# Side-chain replacements in a minibinder against FliW

The surface covered on FliW, a flagellar assembly protein from Ignavibacteriota, was a patch of aromatic and aliphatic side chains bordered by charged loops. A 77-residue minibinder lay across it.

Target sequence: MKIQNKQFGEIEFEQNSVIKFDEGLLGFEELKQFLLITEKDGFFFWLTSIDQPEIIFPLFSIKLLNEELKPLESVEPFGIVKLDKEPQNITINLKAPVFIDQDNKIGYQKIVENEEYPVDYPLFTNN

Starting binder sequence: NLKEEFFKALGKEKIEEIKKKLQEILKEIKAKYENKEEIKKEFKKEFKELYREYFDDDDEKVDAELIAFYIILARKL

Predicted complex (target, then binder):
């Protein structure tokens, strides 16, 4: 199977690489099938829609932001990153993390009830 | 499998060059400062300048890898 977009060009993949989001993502509930694309040993992940390959969500591991390592089963939490030229404008969504189980090829997004987790958490402060 | 396709779409040599520059910057800062908080502050400042210099609005993969690599290095301080 093949998809194509501006960012990655042509991507050839097998069915067992497809990650299913039964409820989609917030604001993109119709998108239920994705590829998780990353560099070898990379920590930045690209959740790419199969049905609309121009729709791509940059993900960054929430574990890497937190210096405390917590054992998670097979499910890894990611925040959606908003990229920008100015480092102080770069944010990560900690309020609605994306959980991905790469072993079982399933994912979901949910809202966390903790007030310490904003939608637009800055990755870099001015100071 | 999909990790290898990321390499096909990304300028691997450019990313490795930039990662090497960032490591050299950290080494120079550690040679100049002894206090961990000063090292962290100076490293963040130098990273922000490097990021702006190499920012490519046509290739967000490079931008993202810079951010990820900086966070990993800064975490080890």
């Amino acid at each position: 199977m093949k998809i194509q977009n501006k960012q990655f060009g042509e991507i050839e993949f097998e069915q067992n690489s497809v990650i299913k989001f039964d409820e989609g993502l917030l604001g993109f509930e119709e998108l239920k099938q994705f590829l998780l694309i990353t560099e070898k040993d990379g920590f930045f992940f690209w959740l790419t829609s199969i049905d609309q390959p121009e729709i791509i969500f940059p993900l960054f591991s929430i574990k890497l932001l937190n210096e405390e390592l917590k054992p998670l089963e097979s499910v890894e939490p990611f925040g959606i990153v908003k990229l920008d030229k100015e480092p102080q404008n770069i944010t990560i969504n900690l309020k609605a993390p994306v959980f991905i189980d790469q072993d079982n090829k399933i994912g979901y997004q949910k809202i966390v009830e903790n007030e310490e987790y904003p939608v637009d958490y800055p990755l870099f402060t001015n100071n | 499998n999909l990790k290898e396709e990321f390499f096909k779409a990304l300028g691997k040599e450019k990313i490795e060059e930039i990662k090497k520059k960032l490591q050299e910057i950290l080494k120079e800062i550690k040679a100049k400062y002894e206090n961990k908080e000063e090292i962290k502050k100076e490293f963040k400042k130098e990273f922000k300048e490097l990021y702006r210099e190499y920012f490519d609005d046509d290739d967000e993969k490079v931008d993202a890898e810079l951010i990820a690599f900086y966070i990993i290095l800064a975490r080890k301080l």

Binder helix 3 rested on target Phe43, Phe44, Trp46 and Phe60, while helix 2 met the target's Asp84–Pro87 loop and Phe124. All structures and binding outcomes here were predictions, with no measurements behind them. A script chose the replacements, making each variant from the current lead, initially the starting binder.

## L2I and F47A

Computed binding went down with L2I and F47A. Binder Leu2, in the N-terminal loop, had only grazed target Phe13 and Leu36, whereas Phe47 in helix 2 had rested on target Phe124. Losing that aromatic pairing may have hurt, but the variant had no reliable pose and neither replacement was tested alone.

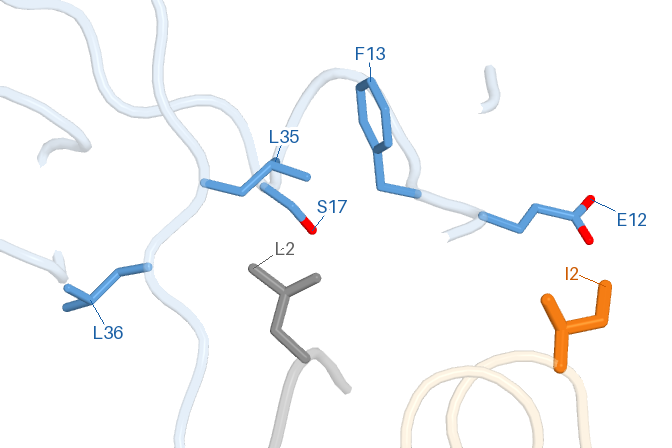
L2I, overlaid on the earlier pose, with the old side chain gray, the new one orange and target residues, including Phe13 and Leu36, blue. In every panel, a dashed line is a polar contact in that particular model; the text goes by what most predictions agree on, which may be fewer bonds.

## F6T and E60V

F6T with E60V left predicted binding essentially unchanged. Threonine gave up the binder loop's packing against target Phe8 and Ile37, while valine in helix 3 kept target Leu83 and added Trp46. The effects may have cancelled, or both may have been small.

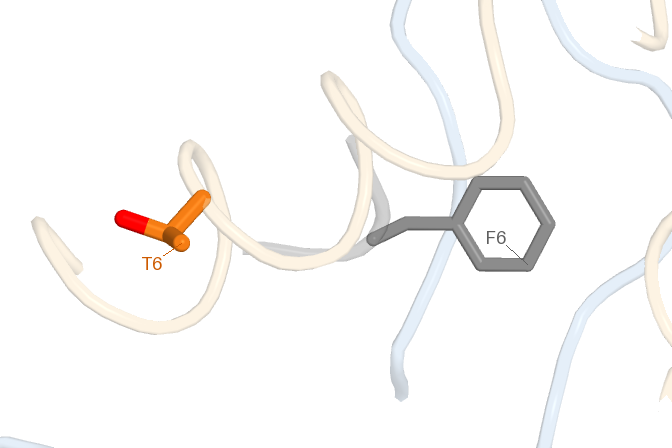
F6T, with the old binder overlaid on the new pose and no target residue near enough to draw.

## F55V

F55V made little difference to computed binding. The smaller loop side chain retained target Lys85 but lost Asp84. Binder Asp57 gained a salt bridge to that lysine, possibly compensating.

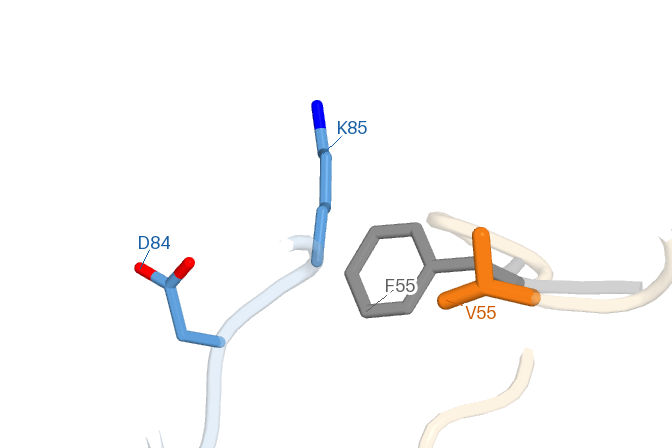
F55V beside target Asp84 and Lys85.

## L2I and F7Q

The variant with L2I and F7Q was expected to be a weaker binder. Binder Phe7 had lain against target Glu39 and Lys40, but the new loop residues could not be placed reliably. Both variants containing L2I had lost ground, though neither isolated its effect.

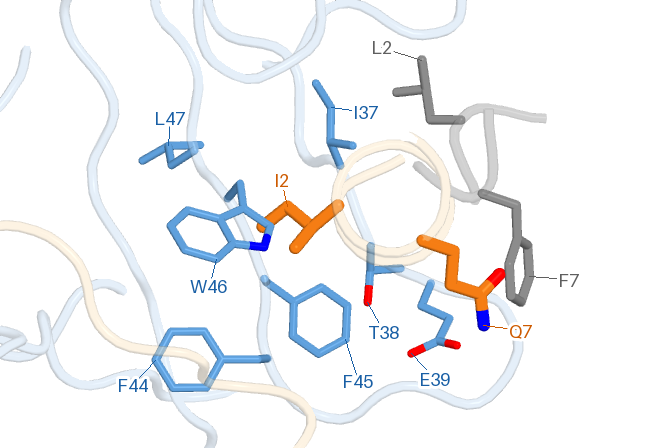
L2I and F7Q, overlaid on the earlier pose near target Ile37, Thr38 and Glu39.

## K48H, I67V and R75K

Predicted binding held about level with K48H, I67V and R75K. Binder His48 preserved the contact with target Pro87. In helix 3, the shorter Val67 kept target Phe124 but lost Ile90, while binder Lys75 gained a salt bridge to target Glu67 and a hydrogen bond to the Leu64 backbone. The exchange brought no net benefit, and the starting binder remained the current lead.

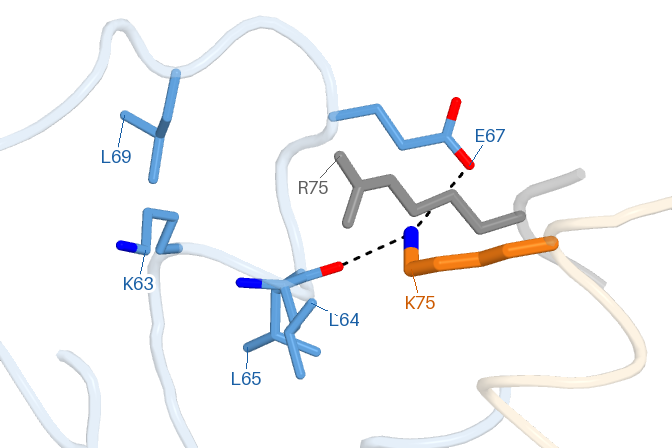
R75K near target Leu64 and Glu67.

## E4L and K44M

E4L and K44M together reduced predicted binding. Binder Glu4 had only skimmed target Lys40, as Lys44 in helix 2 had target Thr125 and Asn127. Both charges gave way to hydrophobic side chains, but without a dependable new pose the cause was unclear.

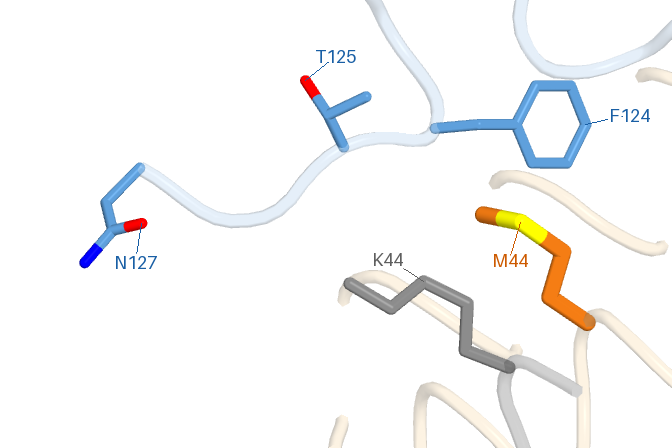
K44M near target Phe124, Thr125 and Asn127.

## F55W

With F55W, computed binding stayed about the same. Tryptophan covered target Asp84 and Lys85 as phenylalanine had, and binder Lys19 gained a salt bridge to target Glu39. Binder position 55 seemed to tolerate both larger and smaller hydrophobic groups, but neither was kept.

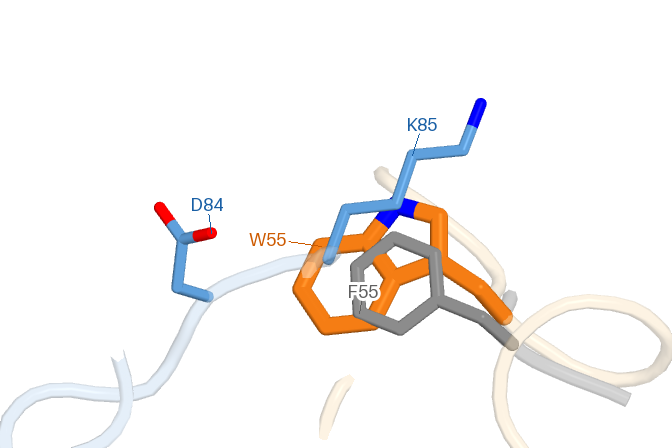
F55W beside target Asp84 and Lys85.

## R52Y and F69M

Computed binding went up sharply with R52Y and F69M, and this variant became the current lead. In helix 2, Tyr52 exchanged arginine's salt bridge with target Glu86 for a hydrogen bond and lay against both Glu86 and Pro87. A ring with a polar tip plausibly suited this loop, since proline offers a good surface for aromatic packing.

Binder Met69 in helix 3 only brushed target Phe43, where phenylalanine had made no lasting contact. Elsewhere, binder Lys48 left target Pro87 to hydrogen-bond with Asn126, binder Lys44 met the same asparagine, and binder Ile15 reached target Glu39. The gain could not be assigned to either replacement alone.

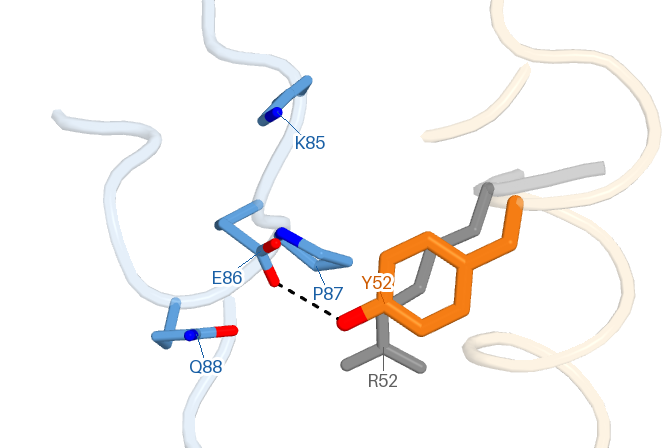
R52Y beside target Glu86 and Pro87.

## F6W, L10D and A68R

F6W, L10D and A68R greatly reduced predicted binding. In the current lead, binder Phe6 had touched target Ser17, and binder Leu10 had met target Phe8 and Glu39. Ala68 in helix 3 had nestled against target Phe43, Phe44 and Phe60. A long, charged arginine probably fitted poorly among those rings, although no trustworthy pose emerged and the loop replacements could also have contributed.

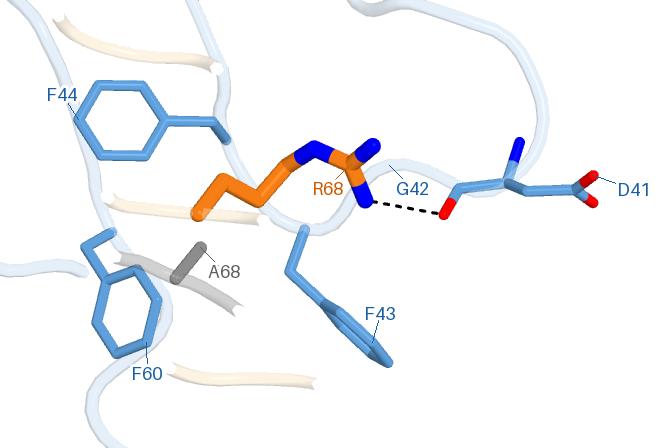
A68R with target Phe43, Phe44 and Phe60.

## E4I

E4I alone lowered computed binding. Isoleucine reached target Leu36 from a loop position where glutamate had no stable partner, so the added contact did not explain the decline.

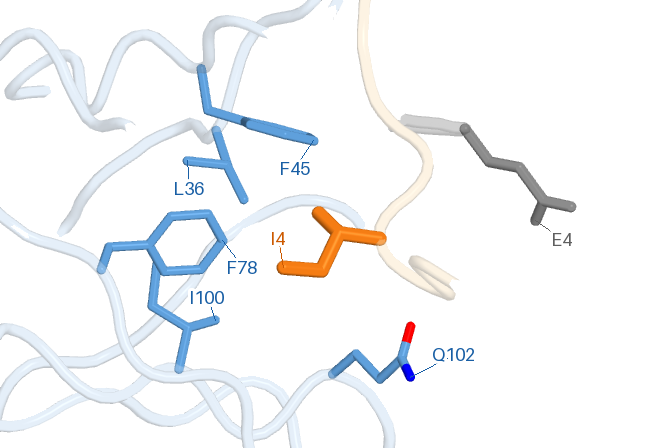
E4I near target Leu36 and Phe45, with the old binder overlaid on the new pose.

## E60P

Predicted binding improved with E60P, which was carried into the current lead. Glutamate had leaned on target Leu83, whereas proline met target Gln7. Proline can suit the beginning of a helix, so it may have steadied helix 3; removing a charge beside hydrophobic residues may also have helped. Valine here had brought no gain, but it had been paired with F6T.

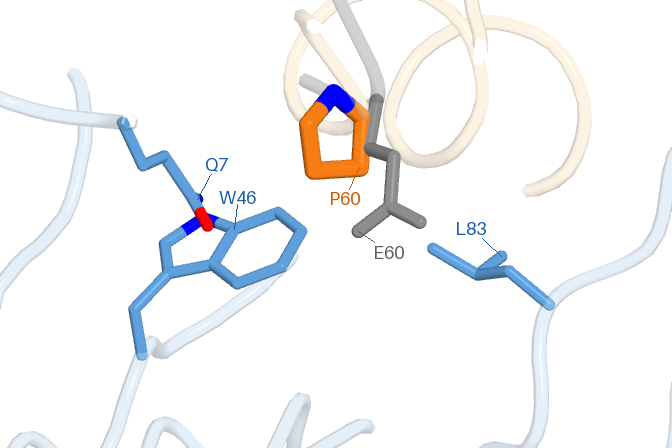
E60P with target Gln7, Trp46 and Leu83.

## K44Y

K44Y was expected to make a weaker binder. In helix 2, Lys44 had hydrogen-bonded to the backbones of target Thr125 and Asn127. Tyrosine lay along target Phe124–Asn126 without those bonds, and binder Lys48 and Ile15 lost their links to target Asn126 and Glu39, respectively. A new bond from binder Tyr70 to the target Thr125 backbone apparently did not compensate.

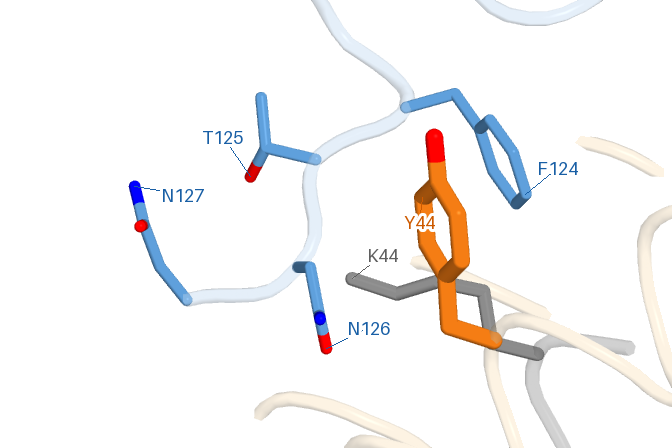
K44Y beside target Phe124, Thr125, Asn126 and Asn127.

## E4I in the Pro60 background

Applied to the lead containing Pro60, E4I again reduced predicted binding. Both old and new side chains scarcely reached target Thr38. Binder Lys44 lost target Asn127 and binder Lys48 lost its bond to target Asn126, which may have outweighed new bonds from binder Tyr70 and Arg75 to the target backbone.

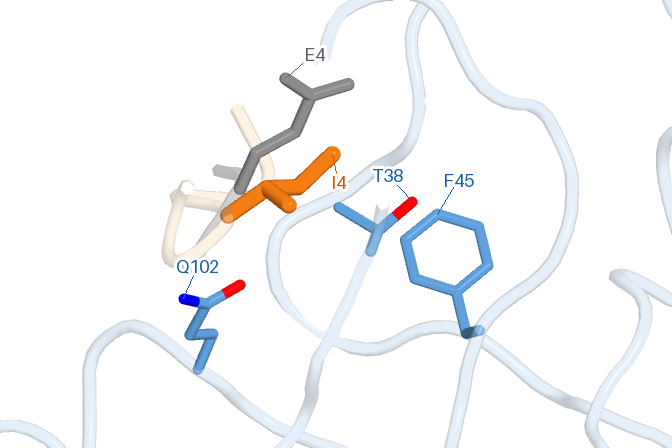
E4I near target Thr38, Phe45 and Gln102.

## E4I and F6R

Computed binding fell steeply with E4I and F6R. Neither loop position held the target firmly before or after. Binder Lys44 lost its packing against target Asn127, but the contacts did not account for so large a drop.

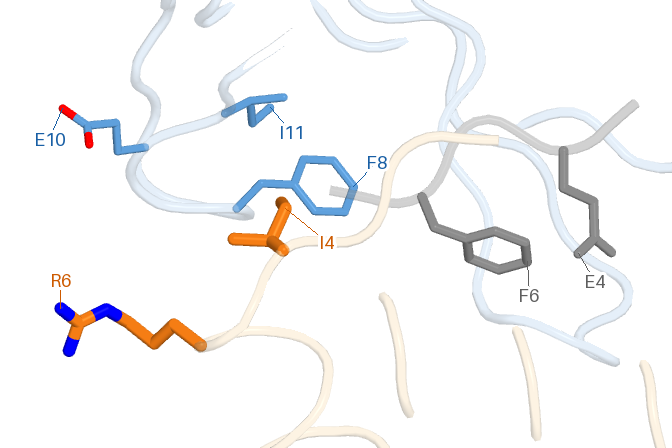
E4I and F6R near target Phe8, Glu10 and Ile11, with the old binder overlaid on the new pose.

## E4I, F6R and E65N

Combining E4I, F6R and E65N gave a weaker predicted binder. In helix 3, Glu65 had hydrogen-bonded to the backbones of target Phe43 and Phe44; the shorter asparagine reached only Phe43. Binder Ile67 also lost target Phe44. Binder Ile4 settled against target Leu36 and Thr38, while binder Arg6 found no lasting partner. The share due to E65N was uncertain, since the other two replacements had fared worse without it.

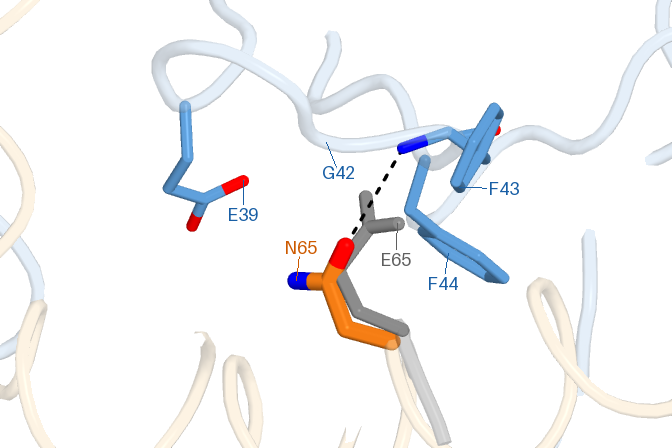
E65N beside target Gly42, Phe43 and Phe44.

## F6R and K44Y

Predicted binding was reduced by F6R with K44Y. Binder position 6 remained disengaged. As with K44Y alone, tyrosine lacked lysine's bonds to the target backbone and binder Lys48 lost its bond to target Asn126, suggesting the same cause.

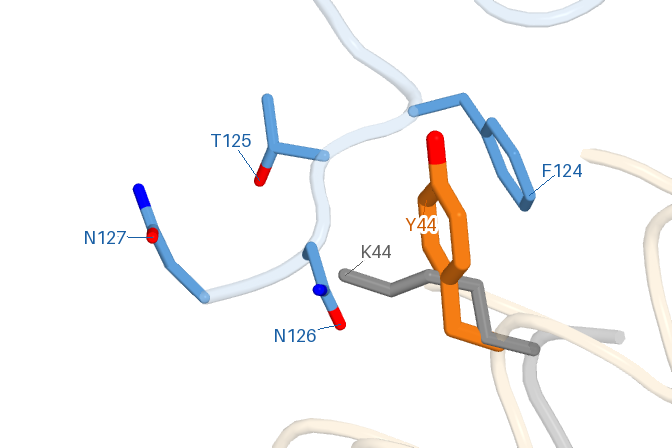
K44Y alongside the target segment from Phe124 to Asn127.

## F6R, K61V and Y70F

The variant with F6R, K61V and Y70F was expected to be a stronger binder and became the current lead. In helix 3, Val61 gave up lysine's hydrogen bond to the target Gln7 backbone, kept target Phe8 and Trp46, and added Glu39. A compact hydrophobic group may have suited those rings better. Binder Phe70 met target Phe124 as tyrosine had, and binder Arg6 made no persistent contact. None of the three was tested alone.

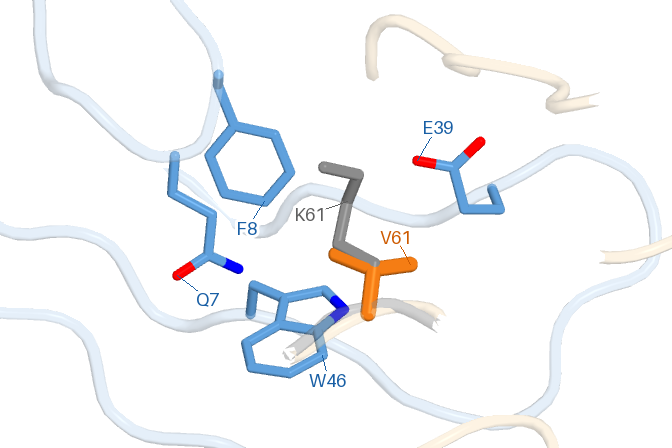
K61V with target Gln7, Phe8, Glu39 and Trp46.

## The resulting binder and what FliW favored

The best design carried F6R, R52Y, E60P, K61V, F69M and Y70F, and its predicted binding was far stronger than at the start.

Final binder sequence: NLKEERFKALGKEKIEEIKKKLQEILKEIKAKYENKEEIKKEFKKEFKELYYEYFDDDDPVVDAELIAMFIILARKL

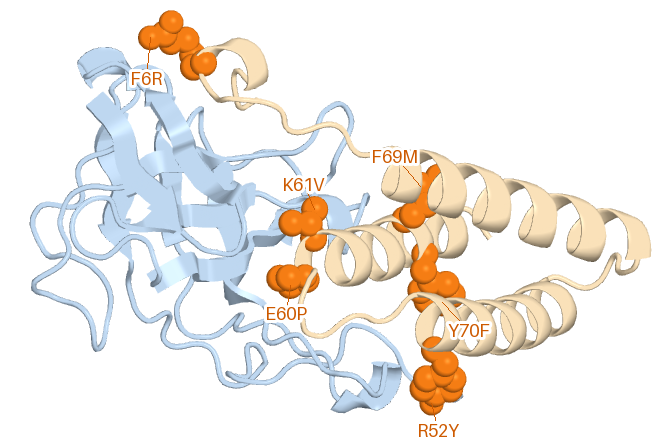
The whole final complex, with the target pale blue, the binder pale orange and side chains that differ from the start as orange spheres.

The predictions favored a hydrophobic face on binder helix 3, with small Ala64 and Ala68 against the target's aromatic patch and Val61, Ile67, Ile71 and Ile72 around them. Proline suited binder position 60, and Glu65 supplied hydrogen bonds to the target backbone. At the edges, the favored design placed binder Tyr51 and Tyr52, able both to pack and to hydrogen-bond, on the target's Asp84–Pro87 loop. Binder Phe47 and Phe70 met target Phe124, and the flexible donors Lys44 and Lys48 held the target's C-terminal end.

The predictions disfavored tyrosine at binder position 44 and isoleucine in place of Glu4. Less certainly, because they came with other replacements, a bulky charge at binder position 68, loss of the ring at 47 and isoleucine at 2 also looked worth avoiding. An added hydrophobic contact did not by itself mean stronger computed binding.